Client: The target is a bacterial molybdopterin synthase sulfur carrier subunit: MGILIEIPSALKQYVNNQDEVEVDGSSVEEALDSLCTQFTELKPNLFDENGIVRNFINVYLNDDDIRYADGMNSAVKDGDSIQIVPSVAGGSVYS

The starting binder is this nanobody: EVQLVESGGGLVQPGGSLRLSCAASGFTFTSGDYIGWVRRAPGKGEELVARINIGSGRTYYADSVKGRFTISADISKNTAYLQMNSLRVEDTAVYYCARWGYSLSPNDPETIWGQGTLVTVSS

Computed backbone of the complex, before any changes:
């Protein structure tokens, strides 16, 4: 069936106002790359110019923060859900 | 102290080869980190040349270097490498190694840049 990516309200404009987008992939990295391949204007909102996920974007896999798993290398399978959650705590932006 | 120590730059003729090295000190490359090179040519902006995902091994290359450059990492030596073949005058630049960490703790530094190494390709 694929991987379901839940889109936050602030980003829905870049994905035809969809709440969720289904993609293929075997890792969080691959799933997000697939999403941005389908919706190219979304990419600069998620990734910086070096292709690194922006530090104010939090990513959850089945409600678990991927930072406490294998990060972008976290494995995904059909039926999994990824949530993209913008954060006010951008970390390195202010240091 | 946390740093990236770069080496391998220099002067080379067109068509030649160089291998850049980027060694981590004070931290280790861990799965999910990205290591790469960004170059800055005189009078030009920054260009991401190559990037590798530690753990998965997935790579990215700028179109201008595909087929000529190869990025790799040896985790046991805590070092990344950029093999540059078939060098052209247009490759002349200062090459900066970078590590982009996926930080979940105050002890994991977010982004680390090397000092830069000059590569000059001239006949």
């Amino acid at each position: 069936m694929g991987i379901l990516i839940e889109i936050p309200s602030a980003l829905k404009q870049y994905v035809n106002n969809q709440d969720e987008v289904e993609v293929d992939g075997s890792s969080v990295e691959e799933a997000l790359d697939s999403l941005c391949t389908q919706f190219t204007e979304l990419k600069p909102n998620l990734f910086d110019e070096n292709g690194i996920v922006r530090n104010f974007i939090n990513v959850y896999l089945n409600d678990d923060d991927i930072r406490y798993a294998d990060g972008m290398n976290s494995a995904v399978k059909d039926g999994d859900s990824i949530q993209i959650v913008p954060s006010v705590a951008g970390g390195s932006v202010y240091s | 102290e946390v740093q990236l120590v770069e080496s391998g730059g220099g002067l080379v003729q067109p068509g030649g080869s160089l291998r850049l090295s980027c060694a981590a000190s004070g931290f280790t490359f861990t799965s999910g980190d990205y290591i790469g090179w960004v170059r800055r040519a005189p009078g030009k902006g920054e260009e991401l040349v190559a990037r590798i995902n530690i753990g998965s091994g997935r790579t990215y290359y700028a179109d201008s270097v595909k087929g000529r450059f190869t990025i790799s990492a040896d985790i046991s030596k805590n070092t990344a490498y950029l093999q540059m073949n078939s060098l052209r005058v247009e490759d002349t630049a200062v090459y900066y190694c970078a590590r982009w960490g996926y930080s979940l703790s105050p002890n994991d530094p977010e982004t680390i840049w090397g000092q830069g190494t000059l590569v000059t390709v001239s006949s």

How does it sit?

Consultant: Every effect described here rests on how a model rates the interface, so structures and outcomes alike are computed, not measured. Numbering runs sequentially along each chain, with no antibody scheme.

The target's helical Glu29 takes hydrogen bonds from binder Tyr34 and Asn53, while binder Arg58 forms salt bridges with target Glu29 and Asp33. Binder Leu48, Arg51 and Trp100 cover the target loop from Asn50 to Ile52. In CDR3, Tyr102 and Leu104 lie against a second target loop, around Arg67. Binder Glu46 sits near a like charge, target Glu49.

Client: What happens with Ser103→Gly and Pro109→Val, both in CDR3?

Consultant: Predicted binding is greatly reduced. In the starting binder, Ser103 grazes target Arg67 and Pro109 has no lasting contact; the variant cannot be placed reliably. Both substitutions could loosen the loop, but this trial cannot separate them.

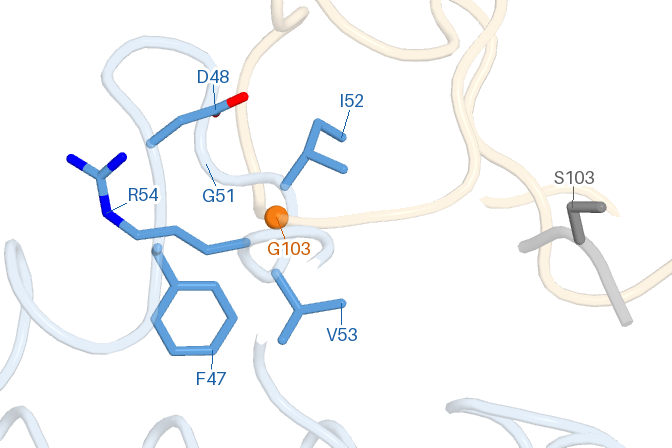
Ser103→Gly is overlaid on the earlier pose, with the old side chain gray, the new one orange, and target residues including Ile52, Val53 and Arg54 blue. The close-ups each come from a single predicted structure, whose polar contacts are dashed; a bond that most other predictions lack is treated as absent in the text.

Client: And Leu104→Gly with Glu110→Asp, in the same loop?

Consultant: This pair sharply reduces predicted binding. Binder Leu104 rests against target Arg67 and Tyr68, whereas binder Glu110 has no consistent partner. No dependable pose emerges afterward. Glycine has no side chain to replace leucine's packing, though shortening the acid may matter too.

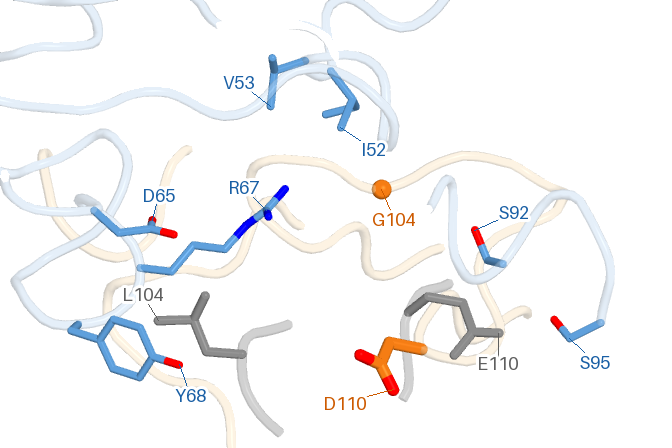
Leu104→Gly and Glu110→Asp are overlaid on the earlier pose, with target Asp65, Arg67 and Tyr68.

Client: What does Ser103→Gly do alone?

Consultant: Predicted binding is again greatly reduced, so this substitution is harmful even without Pro109→Val. Serine's faint contact with target Arg67 hardly explains why the binder's placement becomes uncertain. Glycine allows many more backbone conformations, which may unsettle the neighbouring binder residues Tyr102 and Leu104.

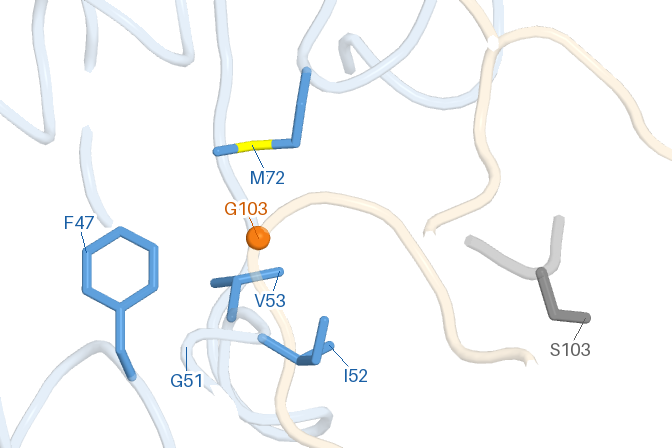
Ser103→Gly is superimposed on the earlier pose, with target Ile52, Val53 and Met72.

Client: How about Ser56→Gly in CDR2?

Consultant: Predicted binding is reduced, though less severely. The serine only skims target Glu29 and Asn73, yet with glycine there is no convincing pose. Extra flexibility near binder Asn53 and Arg58 is a possible cause.

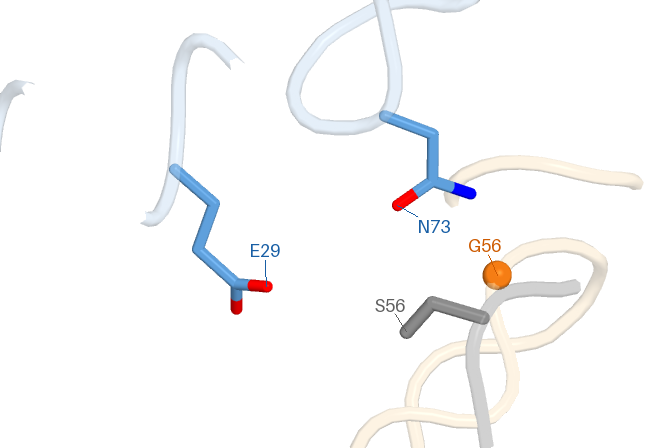
Ser56→Gly is shown with target Glu29 and Asn73.

Client: What comes of Arg51→Tyr with Gly55→Ala, also in CDR2?

Consultant: They reduce predicted binding by a wide margin. Binder Arg51 hydrogen-bonds to the backbone of target Asn50 and lies against target Gly51, while binder Gly55 brushes target Asn73. The variant has no clear placement. A rigid ring probably cannot reproduce arginine's reach to that backbone, but alanine's added methyl could also contribute.

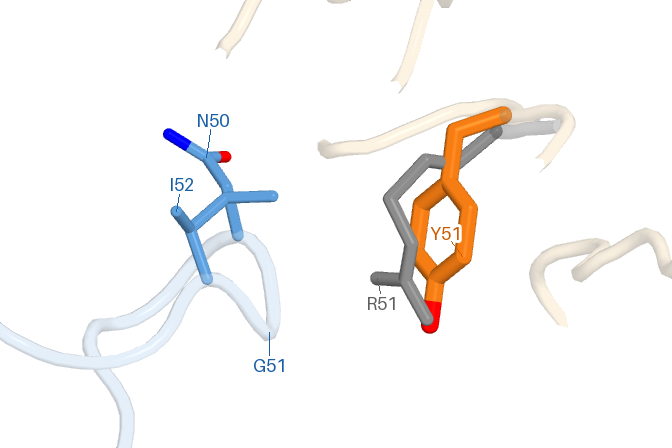
Arg51→Tyr is overlaid on the earlier pose beside target Asn50, Gly51 and Ile52.

Client: And Ser56→Asp in CDR2 with Trp100→Phe in CDR3?

Consultant: Predicted binding is strongly reduced. Binder Trp100 spreads across target Asn50 and Ile52, and binder Ser56 lies at the edge of target Glu29. Phenylalanine offers less surface, and aspartate may repel the glutamate. Without a trustworthy pose for the variant, either explanation remains open.

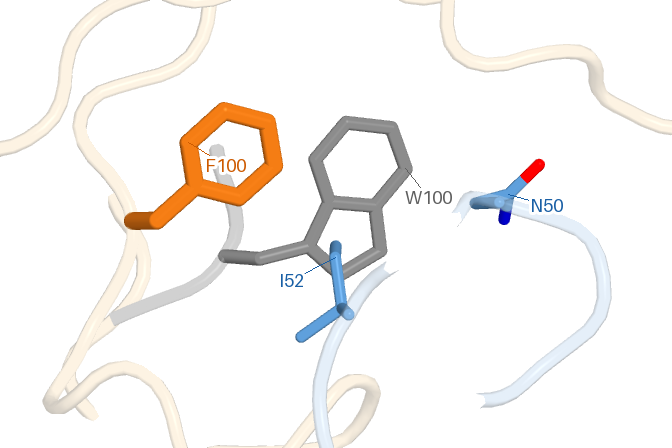
Trp100→Phe appears with target Asn50 and Ile52.

Client: What about Leu104→Gly by itself?

Consultant: It is enough to reduce predicted binding greatly, with no change at binder Glu110. The side chain that meets target Arg67 and Tyr68 is gone, and the model no longer settles on a pose. Lost packing, a looser backbone or both could be responsible.

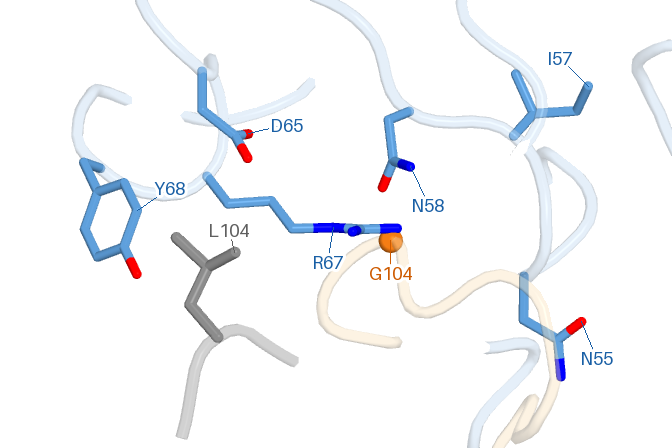
Leu104→Gly is laid over the earlier pose, with target Asp65, Arg67 and Tyr68.

Client: What is the effect of Arg51→Phe with Arg58→Tyr, in CDR2?

Consultant: Predicted binding is heavily reduced, so the starting design remains the current lead. The variant has no reliable pose. Phenylalanine cannot supply binder Arg51's hydrogen bond to target Asn50, and tyrosine cannot form binder Arg58's salt bridges to target Glu29 and Asp33. Losing positive charge against an acidic surface is a likely cause, though each substitution's share is unknown.

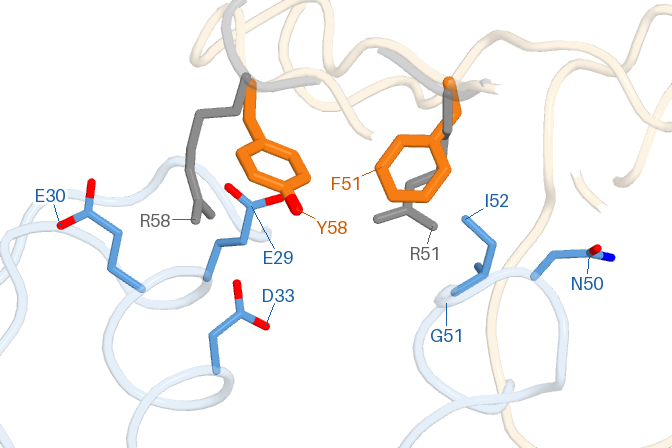
Arg51→Phe and Arg58→Tyr are overlaid on the earlier pose, with target Glu29, Glu30, Asp33 and Asn50.

Client: How do Gly32→Asn in CDR1 and Asp108→Gly in CDR3 fare?

Consultant: Predicted binding is improved, and this variant becomes the current lead. Binder Gly32 has no regular contact, but asparagine lightly touches target Asp70 and Gly71. Binder position 108 has no steady partner before or after. Elsewhere, binder Ser103 now packs against target Arg67.

Asparagine may steady CDR1, and removing an aspartate may suit this acidic site or let CDR3 settle differently. Neither substitution can be credited alone.

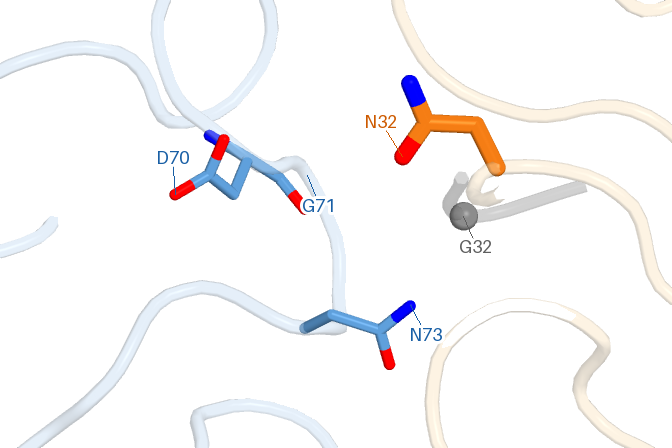
Gly32→Asn is shown with target Asp70, Gly71 and Asn73.

Client: What does Leu104→Pro do in CDR3?

Consultant: Predicted binding is improved, so proline joins the current lead. It keeps leucine's packing against target Arg67 but gives up target Tyr68, so added contact at this position does not explain the gain. Proline restricts the backbone and may hold CDR3 in a useful shape, which would also fit the loss seen with glycine here.

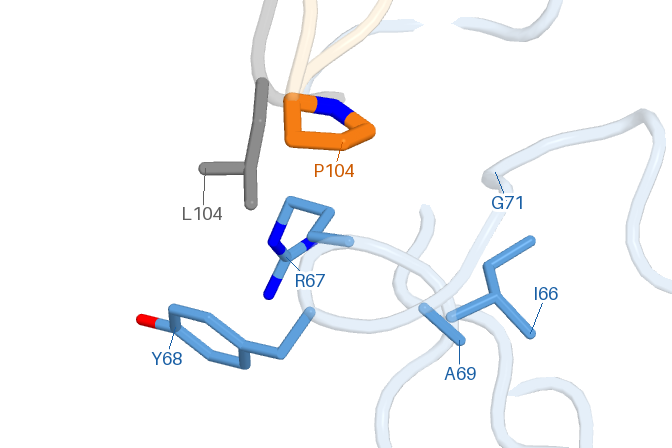
Leu104→Pro appears with target Ile66, Arg67 and Tyr68.

Client: And Glu110→Ala in CDR3?

Consultant: Predicted binding is greatly reduced. The glutamate has no persistent target contact, yet the alanine variant cannot be placed with confidence. The contacts do not explain this; a role in shaping the loop is one possibility.

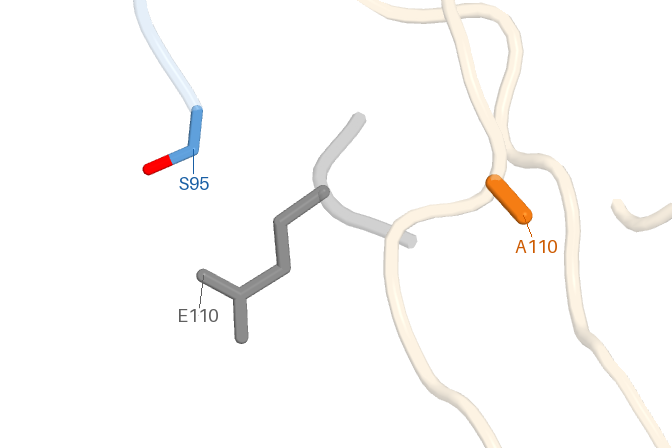
Glu110→Ala is superimposed on the earlier pose, with target Ser95.

Client: What about Asn53→Tyr with Trp100→Lys?

Consultant: Together they sharply reduce predicted binding. Binder Asn53 hydrogen-bonds to target Glu29 and Asn73, and binder Trp100 covers target Asn50 and Ile52; afterward the placement is uncertain. Tyrosine may be too bulky for the first role, while lysine lacks the broad ring for the second.

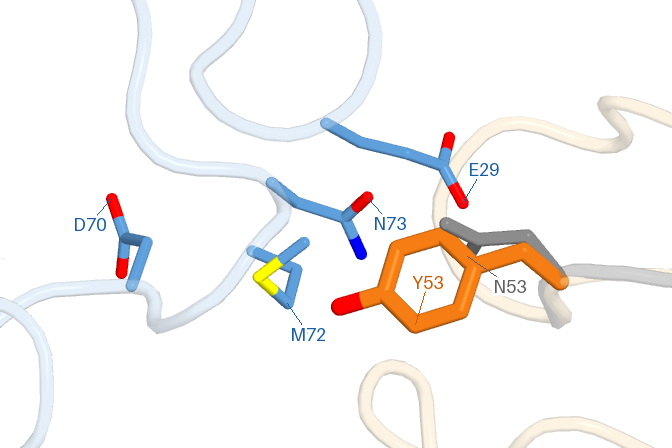
Asn53→Tyr is overlaid on the earlier pose, with target Glu29, Met72 and Asn73.

Client: How does Tyr34→Lys in CDR1 turn out?

Consultant: Predicted binding is strongly reduced. The tyrosine hydrogen-bonds to target Glu29 and packs against both it and target Ile52. Lysine could in principle pair with the glutamate, but gives no credible pose. Charge alone apparently cannot replace a ring with a well-placed hydroxyl.

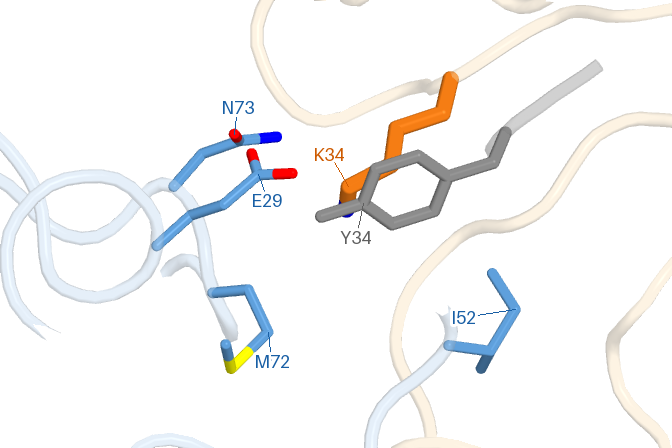
Tyr34→Lys is shown with target Glu29, Ile52, Met72 and Asn73.

Client: And Ser103→Gly with Pro104→Ser?

Consultant: The result is a large reduction in predicted binding. Both binder residues press against target Arg67 in the current lead, and the variant has no well-defined pose. Both substitutions free the backbone, again suggesting that this stretch needs restraint, although serine at 104 is not tested alone.

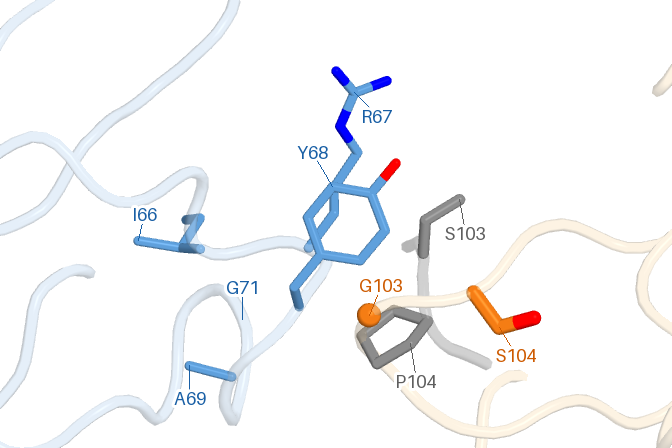
Ser103→Gly and Pro104→Ser appear with target Ile66, Arg67 and Tyr68.

Client: What follows from Asn53→Tyr with Tyr102→Arg?

Consultant: Predicted binding is greatly reduced. Binder Tyr102 nestles against target Val53, Ile66, Arg67, Gly71 and Met72, a largely nonpolar patch that probably suits a ring better than a charge. Binder Asn53's hydrogen bonds are also at stake, and with no secure pose the loss cannot be assigned to either.

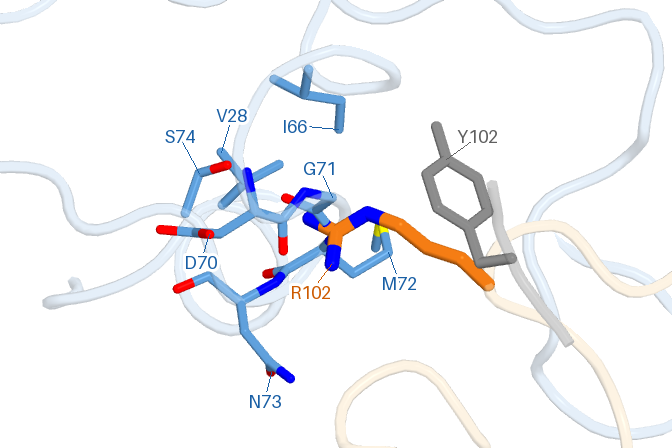
Tyr102→Arg is laid over the earlier pose, with target Ile66, Gly71 and Met72.

Client: What about Gly55→Asp in CDR2?

Consultant: It greatly reduces predicted binding. Aspartate packs against target Asn73, which glycine only brushes, but the binder shifts position. The side chain may crowd this spot or bring unwelcome charge toward target Glu29, so a closer local contact need not help the whole interface.

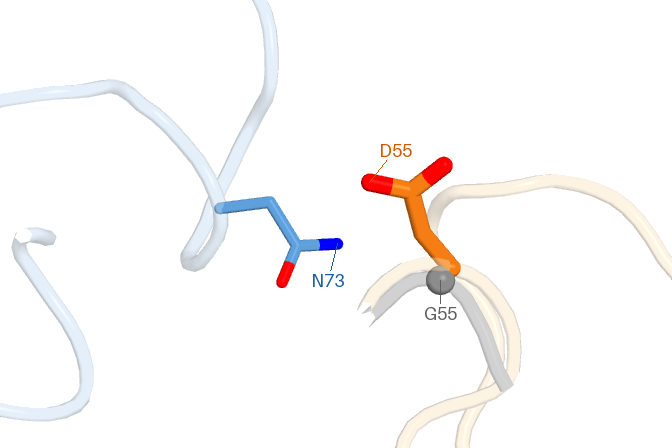
Gly55→Asp is shown beside target Asn73.

Client: Which design comes out best overall?

Consultant: The one carrying Gly32→Asn, Leu104→Pro and Asp108→Gly. Its predicted binding is greatly improved over the start, and its interface is modelled with moderate confidence. Its sequence is: EVQLVESGGGLVQPGGSLRLSCAASGFTFTSNDYIGWVRRAPGKGEELVARINIGSGRTYYADSVKGRFTISADISKNTAYLQMNSLRVEDTAVYYCARWGYSPSPNGPETIWGQGTLVTVSS

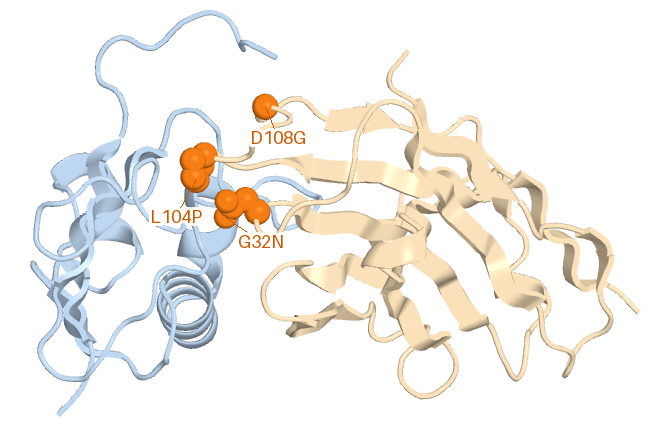
The whole final complex shows the target in pale blue and the binder in pale orange, with side chains that differ from the start as orange spheres.

Client: What does this target want from a binder?

Consultant: At the target's acidic helix, the predictions favor positive charge and hydrogen-bond donors. In the best design, binder Arg58 pairs with target Glu29, Glu30 and Asp33, while binder Tyr34 and the compact Asn53 bond to that same Glu29. Target Asn73 takes a hydrogen bond from binder Asn53 and makes a backbone hydrogen bond with binder Ser31.

At the target loops, they favor binder Arg51 reaching the backbone of target Asn50, large aromatics at binder positions 100 and 102, and binder Ser103 and a rigid Pro104 against target Arg67. Support for binder positions 51, 53, 58, 100 and 102 comes from contacts and paired substitutions only.

In the binder, the predictions disfavor glycine at 56, 103 or 104, aspartate at 55, lysine at 34, and alanine at 110, even though that last position makes no steady contact.